The target is a GIY-YIG nuclease family protein from a Betaproteobacteria bacterium: MAHLSTRALAARARAAKRWYVYLILCRRGAIYTGIARNVAVRYAQHVAGTGARYTHANPPSCLLVKFACLNQSEASRMEAAIKRLAASDKRKLVDKTGATVRKLLFG

The starting binder is an antibody Fv, with heavy and light variable domains: VH: EVQLVESGGGLVQPGGSLRLSCAASGFTIRFYNMHWVRQAPGKGLEWVAYIDGLANIKYYADSVKGRFTISADTSKNTAYLQMNSLRAEDTAVYYCARANDKNDDFYIAYWGQGTLVTVSS VL: DIQMTQSPSSLSASVGDRVTITCRASQSIDSYLAWYQQKPGKAPKLLIYSASSLQSGVPSRFSGSRSGTDFTLTISSLQPEDFATYYCQQYDSSSYTFGQGTKVEIK

The two are predicted to dock like this:
Amino acid sequence: MAHLSTRALAARARAAKRWYVYLILCRRGAIYTGIARNVAVRYAQHVAGTGARYTHANPPSCLLVKFACLNQSEASRMEAAIKRLAASDKRKLVDKTGATVRKLLFG
Amino acid sequence: EVQLVESGGGLVQPGGSLRLSCAASGFTIRFYNMHWVRQAPGKGLEWVAYIDGLANIKYYADSVKGRFTISADTSKNTAYLQMNSLRAEDTAVYYCARANDKNDDFYIAYWGQGTLVTVSS
Amino acid sequence: DIQMTQSPSSLSASVGDRVTITCRASQSIDSYLAWYQQKPGKAPKLLIYSASSLQSGVPSRFSGSRSGTDFTLTISSLQPEDFATYYCQQYDSSSYTFGQGTKVEIK
């Protein structure tokens, strides 16, 4: 069994706390924005109809993109900012990096 | 200004194939739902297919499933309808259309002028 | 696929008449219904979306309403330029089905 340094353990702890902002394409072309630590698990909940009221009423078609965030606070800020965008502007985020998205939203 | 220009219509024999094109301008098709709607001479409108270019998700009317393929080429800003195993009842004017993208309400809002497809012996 | 049953197939009316056209959906479609006008040789024109929302530039004599799965297009005072065929279309499901159409002829 390999021993991990204190620095390596701290890096693993930071990675385990990472949050993501994600976009889901839903029925009729709508975009759902959410945050999670484990996007795959959260997406499965949305597919099962147990994730959110919105995605229960508007079933997911696919997971479009996720952006890594430092913590839950940053993820919440990004989520709120993305939710204020028009549908076409949300769709344009799919082709962008998280760094570019932060610049577009927060300047 | 949003513009949709269909092309590629013509006369084709039953069992033949044809590819329709829809050249779009004023917007980038990758970010919108693109539709094909047809109208047989003297008949009503029939929805045929749409593509969500963002996820490359495609939907078809039962009457064309397995025979028609909708696609989009972002580099050419053009949507396509590949029509195979054509039948006389596929004779129609084919319209390209784009859905609205505001307020998460995706009704068809923009129409091209149409291109005529005639399937005849 | 959701079937849209439109009635009547045709009607004749005088200028100034109140005209009512109905569509029935084969299942609930919420308010995801649009109305189109089509004149001979031309592409369809959007009149109403979301069952009752008037498209920009469309005269206020056009209105739409919903009662359950029954939808109504009303022209409050028919004008000569309203000679056309009218179609309902559901956009709740992925299939975007049209009604059969109603031809309005002006006497």

Residues are numbered sequentially along each chain, rather than by an antibody convention. All structures and outcomes here are computed predictions, not measurements.

The site on the target has two main parts. A helix carries A87, S88, R91, K92, V94 and D95, while neighboring strands and a loop present L25, R27 through A30, and L64. The heavy chain covers the helix and reaches across the strands, and the light chain meets target R27 and R28. Each mutant is built on the best design so far, called the working design, and compared with it.

## Mutant 1: Heavy-chain F31Y/N33Y/D101I

Heavy-chain F31 rests against target R91 and K92, N33 grazes target R28, G29 and R91, and D101 hydrogen-bonds to target S88. Changing all three is predicted to weaken binding greatly. The mutant has no reliable pose, so its contacts are unknown. Crowding at 33 or lost polarity at 101 could be responsible.

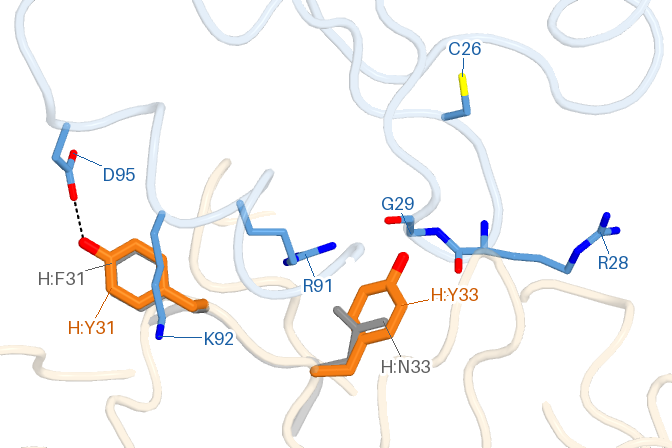
Heavy-chain F31Y and N33Y near target R28, G29, R91 and K92, with old side chains in gray, new ones in orange and the target in blue. The close-ups each come from a single predicted structure, whose polar contacts are dashed; the text goes by what most predictions agree on, which may be fewer bonds.

## Mutant 2: Heavy-chain I57F

Heavy-chain I57 sits in CDR-H2, just brushing target L25, S61 and C62. With phenylalanine there, predicted affinity is lower and the binding geometry is uncertain. A rigid ring may fit poorly at this edge, though no contacts confirm it.

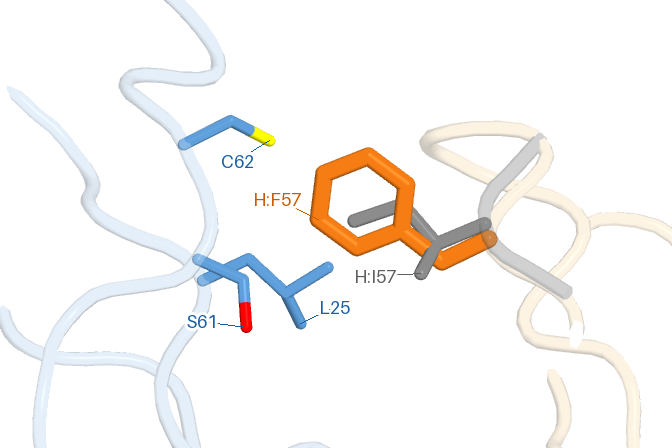
Heavy-chain I57F beside target L25, S61 and C62.

## Mutant 3: Heavy-chain F31D/L54W/F106S

Three hydrophobic heavy-chain residues change. F31 lies on target R91 and K92, L54 nestles among target L64, R91 and V94, and F106 covers target R28, G29, A30 and A87. The combination is expected to hurt, and its placement is unresolved. Removing two aromatic faces while enlarging the leucine plausibly spoils the fit.

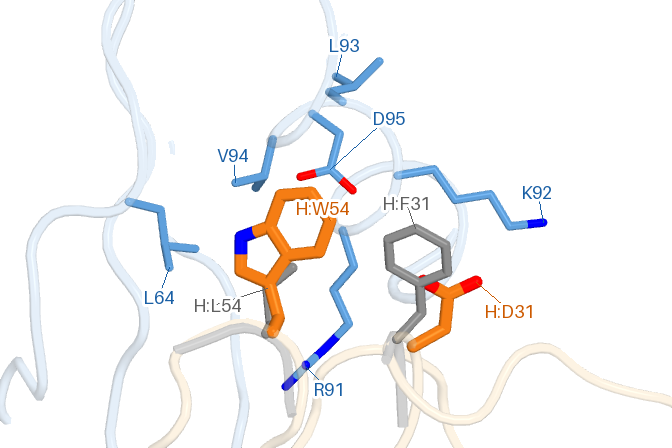
Heavy-chain L54W and F31D, overlaid on the working design's pose, near target L64, R91, K92 and V94.

## Mutant 4: Heavy-chain R30T/F31H/L54D

Heavy-chain R30 forms a salt bridge with target D95, while F31 and L54 both lean on target R91 and its neighbors. Predicted affinity decreases sharply, and no dependable pose emerges. Threonine cannot keep the salt bridge, and aspartate would put a charge beside nonpolar target L64 and V94. Either could be costly.

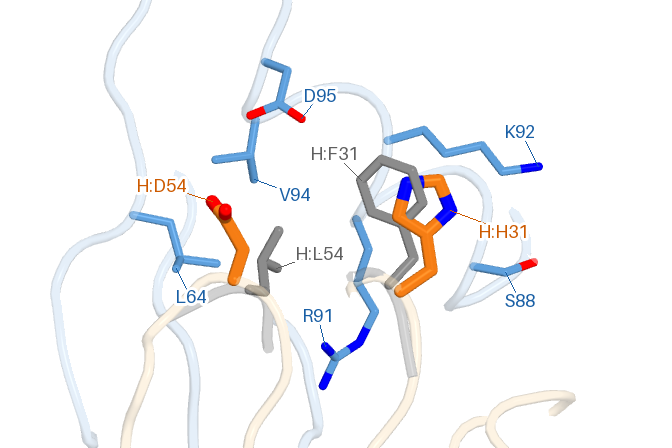
Heavy-chain F31H and L54D, superimposed on the working design's pose, with target L64, R91, K92 and V94.

## Mutant 5: Heavy-chain F31Y

This mutation adds a hydroxyl to heavy-chain F31, the ring lying against target R91 and K92. It is predicted to strengthen binding, and Y31 enters the working design.

The tyrosine keeps both contacts and also reaches target D95, making a hydrogen bond. Arginine and lysine have long hydrocarbon stems that suit an aromatic ring, so the likely benefit is a new polar contact with no packing sacrificed. It also suggests that mutant 1 suffered from its other mutations.

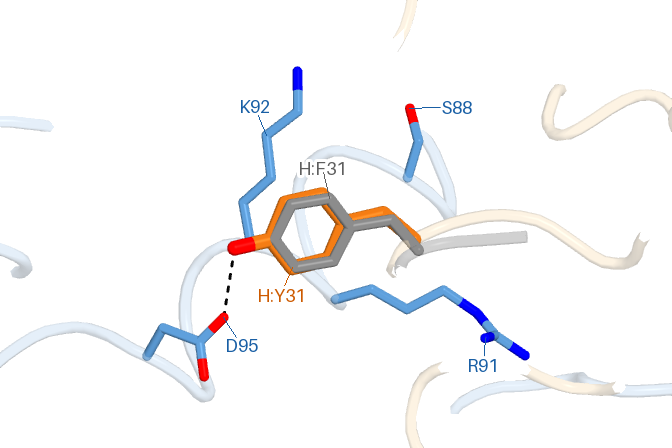
Heavy-chain F31Y alongside target S88, R91, K92 and D95.

## Mutant 6: Heavy-chain L54Y

Heavy-chain L54 fills the space between target L64, R91 and V94. Tyrosine here is expected to hurt badly. The model cannot place this mutant with confidence, but a patch that suits a compact, branched side chain may have no room for a long, flat one.

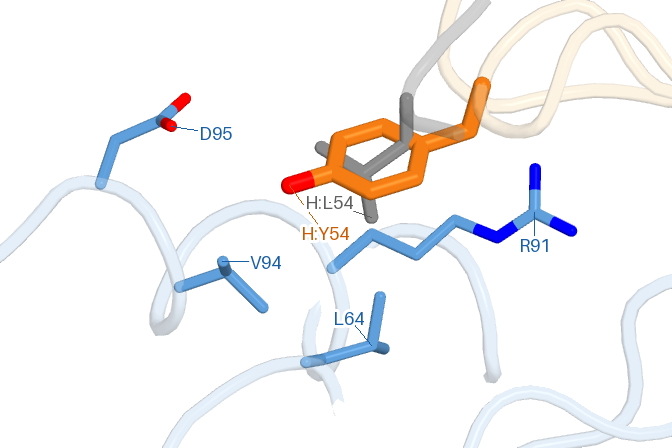
Heavy-chain L54Y among target L64, R91, V94 and D95.

## Mutant 7: Heavy-chain Y31F/Y50W with light-chain Y32S

Heavy-chain Y31 hydrogen-bonds to target D95, and heavy-chain Y50 lightly touches target R28. Light-chain Y32 both presses against that arginine and hydrogen-bonds to it. Predicted affinity is much lower, with no trustworthy pose. Reverting position 31 gives up the earlier gain, and serine probably leaves target R28 less well covered.

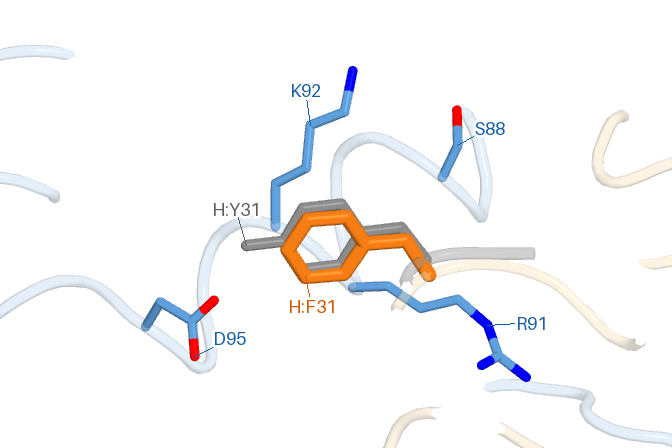
Heavy-chain Y31F near target S88, R91, K92 and D95.

## Mutant 8: Heavy-chain N33T

Heavy-chain N33 makes only glancing contact with target R28, G29 and R91. Threonine is predicted to weaken binding. It retains just a faint touch on target R91, which suggests that a shorter, branched side chain falls short of the loop around target R28.

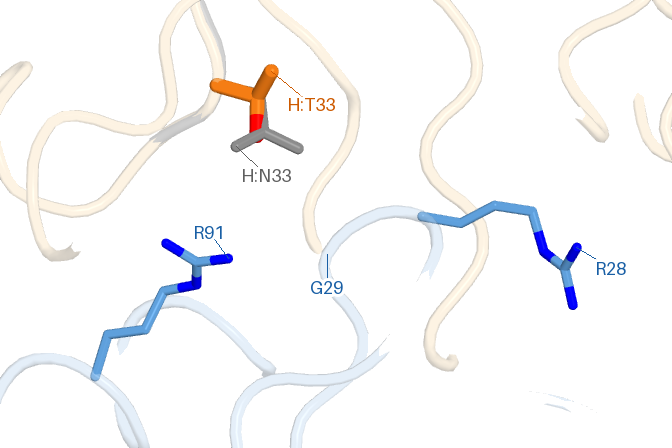
Heavy-chain N33T with target R28, G29 and R91.

## Mutant 9: Heavy-chain R30I

Heavy-chain R30 pairs its positive charge with target D95. Swapping it for isoleucine makes predicted affinity decrease steeply. The resulting pose is uncertain, but isoleucine can offer a carboxylate neither charge nor hydrogen bonds. This single mutation is the clearest sign that the arginine matters.

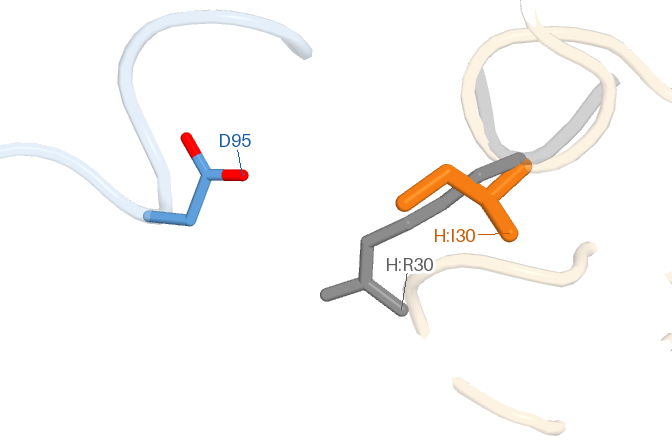
Heavy-chain R30I and target D95.

## Mutant 10: Heavy-chain R30K/Y31K/I57N

Heavy-chain R30 and Y31 both engage target D95, with Y31 also resting on target R91 and K92. Heavy-chain I57 skims target L25 and S61. The set is expected to hurt considerably, and yields no convincing pose. Lysine at 31 would trade a ring for a positive charge beside two basic target residues. Whether lysine could serve at 30 remains open.

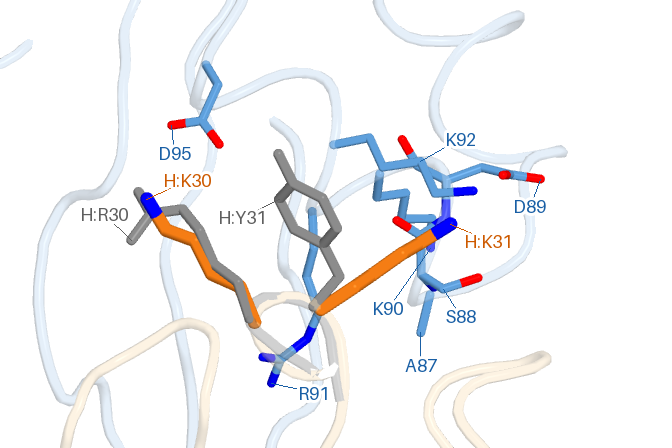
Heavy-chain Y31K and R30K, laid over the working design's pose, near target R91, K92 and D95.

## Mutant 11: Heavy-chain Y31D/Y32F/D101K

Heavy-chain Y31 spans target R91, K92 and D95. In the working design, heavy-chain Y32 and D101 both hydrogen-bond to target S88, and the D101 backbone bonds to that of target A87. Predicted affinity is far lower, and the arrangement of the complex is unclear. Losing a ring and disturbing both partners of target S88 may loosen the hold on the helix.

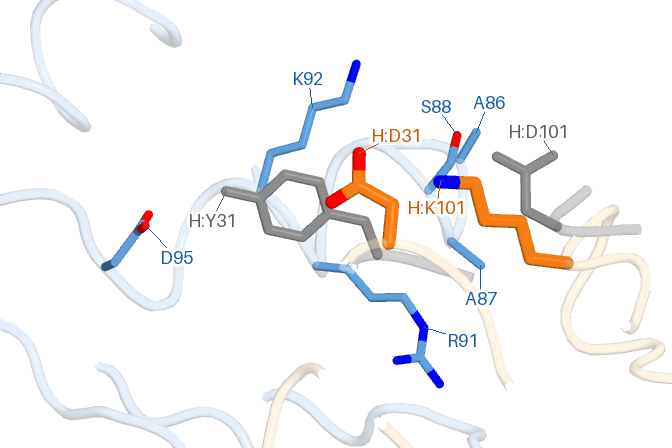
Heavy-chain Y31D and D101K by target A87, S88, R91, K92 and D95.

## Mutant 12: Heavy-chain D101K with light-chain Y32F/D92E

Heavy-chain D101 meets target A87 and S88. Light-chain Y32 hydrogen-bonds to target R28, and light-chain D92 makes salt bridges and backbone hydrogen bonds with target R27 and R28. Together, the mutations are predicted to weaken binding severely.

Light-chain E92 preserves the aspartate's interactions, while light-chain F32 keeps its packing but loses the hydrogen bond. Heavy-chain K101 lands against target R91, bringing like charges together. Heavy-chain Y32 and F106 also lose their packing on target S88 and A87, respectively. Repulsion and lost contacts probably outweigh new hydrogen bonds from heavy-chain Y31 to target R91 and heavy-chain D104 to target Y54.

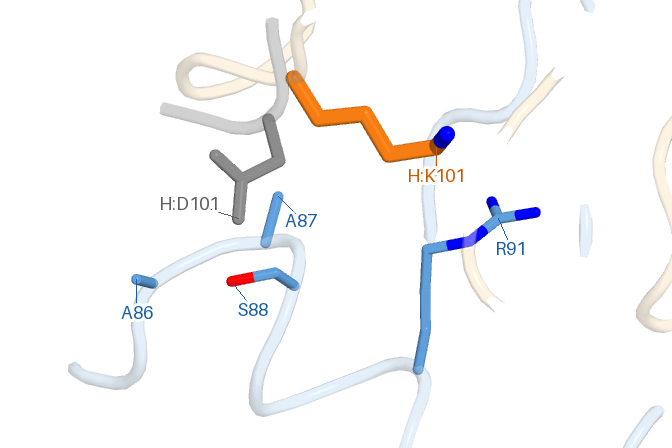
Heavy-chain D101K next to target A86, A87, S88 and R91.

## Mutant 13: Heavy-chain N33E/L54Y/D101F

Heavy-chain N33 lies at the fringe of target R28, G29 and R91, L54 contacts target L64, R91 and V94, and D101 bonds to target A87 and S88. Predicted affinity decreases greatly, without a well-defined pose. L54Y alone already has a large predicted cost, so this says little about the other two mutations.

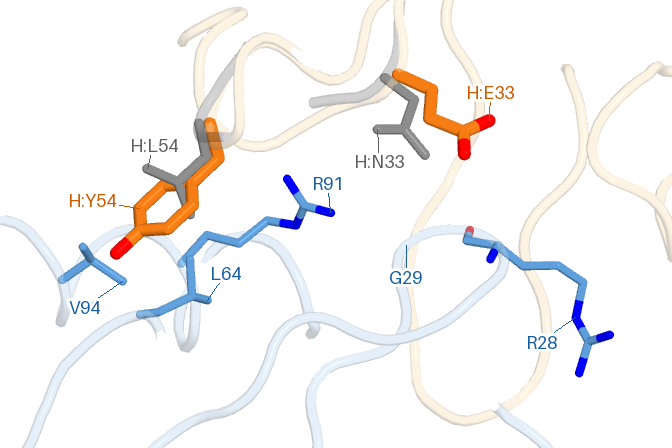
Heavy-chain L54Y and N33E, placed on the working design's pose, with target R28, G29, L64, R91 and V94.

## Mutant 14: Heavy-chain D101W

Heavy-chain D101 is a small polar residue, hydrogen-bonded to target A87 and S88 at the start of the helix. Tryptophan is expected to hurt. It lies against target A87 and R91, but those hydrogen bonds disappear, the binder shifts, and heavy-chain F106 loses touch with target A87. The extra bulk seems to disrupt more than it adds.

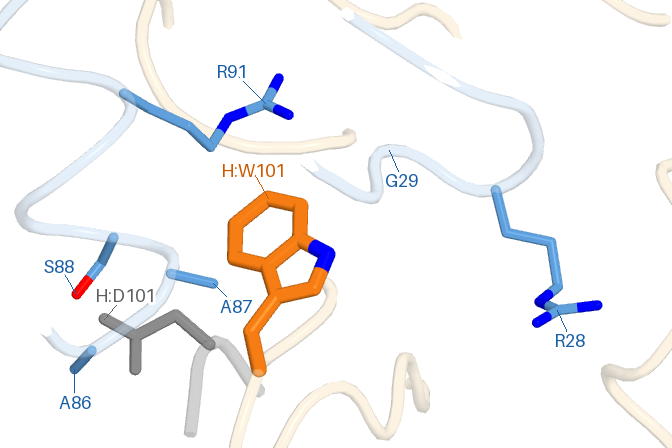
Heavy-chain D101W near target A86, A87, S88 and R91.

## Mutant 15: Light-chain Y32A/Y91F/D92R

Light-chain Y32 cradles target R28, Y91 grazes it, and D92 forms salt bridges with target R27 and R28. With all three replaced, predicted affinity is much lower and the docking is unreliable. Pointing an arginine at two arginines is a likely cause, as is removing the ring at 32.

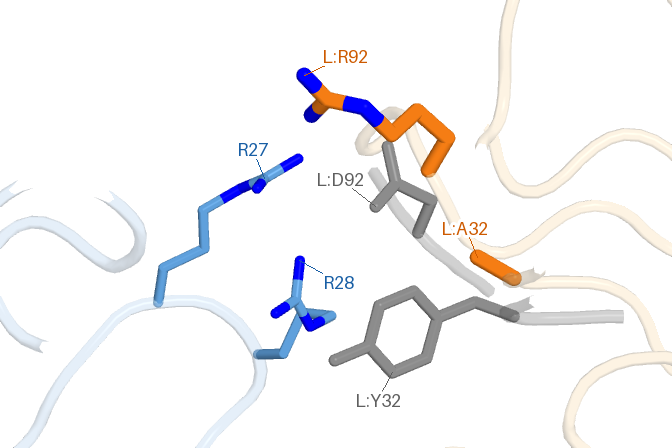
Light-chain D92R and Y32A, overlaid on the working design's pose, beside target R27 and R28.

## Mutant 16: Heavy-chain N33Q/F106Y with light-chain D92E

Heavy-chain N33 only skims target R28, G29 and R91, while heavy-chain F106 rests on target R28, G29, A30 and A87. Light-chain D92 pairs with target R27 and R28. Predicted affinity increases substantially, and all three mutations join the working design.

Heavy-chain Q33, one carbon longer than asparagine, hydrogen-bonds to the backbone of target R28. Heavy-chain Y106 gives up packing on target A30 and A87 but stays on R28 and G29, adding hydrogen bonds to the G29 backbone and to R91. Light-chain E92 keeps both salt bridges, though not the backbone hydrogen bonds. Nearby, heavy-chain D101 trades its side-chain hydrogen bond to target S88 for one between backbones, and heavy-chain K102 gains a backbone bond to target A87.

The added hydrogen bonds plausibly tie the binder to both halves of the site, but no mutation is tested alone, so none can take the credit.

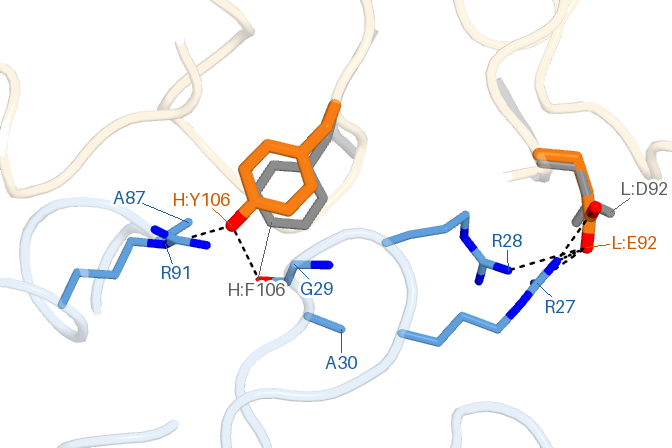
Heavy-chain F106Y and light-chain D92E with target R27, R28, G29, A30, A87 and R91.

## Mutant 17: Heavy-chain R30H/A55Y with light-chain Y32S

Heavy-chain R30 is salt-bridged to target D95, heavy-chain A55 brushes target L25 and C62, and light-chain Y32 holds target R28. This mutant is predicted to weaken binding markedly, and its pose cannot be trusted. Histidine is shorter than arginine and mostly neutral, serine lacks a ring, and tyrosine may crowd the target's strands, so any of the three could contribute.

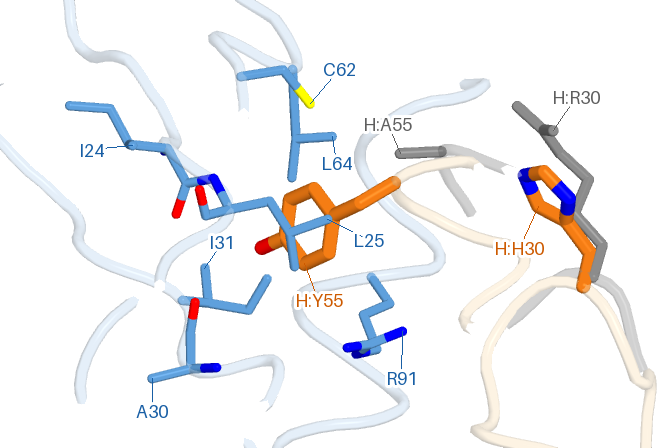
Heavy-chain A55Y and R30H, superimposed on the working design's pose, near target L25, C62, L64 and R91.

## What this target wants

The best design is mutant 16, which carries heavy-chain F31Y/N33Q/F106Y and light-chain D92E: VH: EVQLVESGGGLVQPGGSLRLSCAASGFTIRYYQMHWVRQAPGKGLEWVAYIDGLANIKYYADSVKGRFTISADTSKNTAYLQMNSLRAEDTAVYYCARANDKNDDYYIAYWGQGTLVTVSS VL: DIQMTQSPSSLSASVGDRVTITCRASQSIDSYLAWYQQKPGKAPKLLIYSASSLQSGVPSRFSGSRSGTDFTLTISSLQPEDFATYYCQQYESSSYTFGQGTKVEIK

Its predicted affinity is far higher than that of the starting design, and the modelled interface is moderately confident.

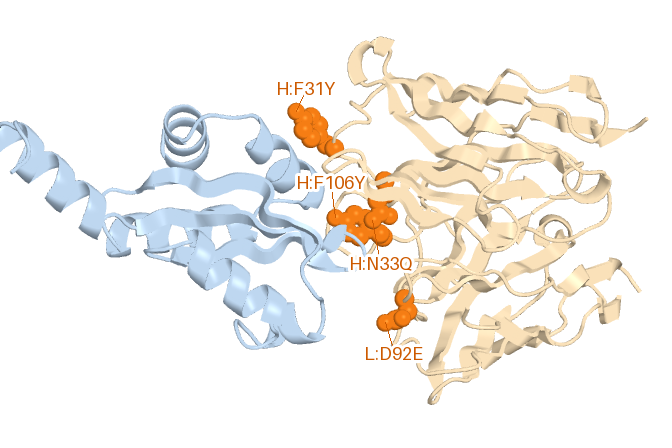
The whole final complex, with the target in pale blue, the binder in pale orange and side chains that differ from the start as orange spheres.

Along the target's helix, the predictions favor heavy-chain R30 to pair with target D95, and heavy-chain Y31 to cover target R91 and K92 while also bonding to D95. Heavy-chain L54 suits the patch at target L64 and V94, and heavy-chain D52 supplies a salt bridge to target R91. Near target A87 and S88, heavy-chain Y32 provides packing and heavy-chain D101 and K102 make backbone bonds. Every mutant that replaces the small, polar D101 with something larger fares worse.

Around target R27 through G29, the favored design offers an acid at light-chain 92, tyrosines at light-chain 32 and heavy-chain 106, and glutamine at heavy-chain 33, although support for these comes mostly from combined mutations. Heavy-chain D104 extends the contact to target A30 and the I31 backbone.

The predictions argue against losing the arginine at heavy-chain 30, shortening heavy-chain 33, or putting large rings at heavy-chain 54, 57 or 101. Positive charges facing the target's arginines also look unfavorable. Overall, they favor modest changes that keep the main packing and charge pairs while bringing a hydrogen-bonding group within reach of the target.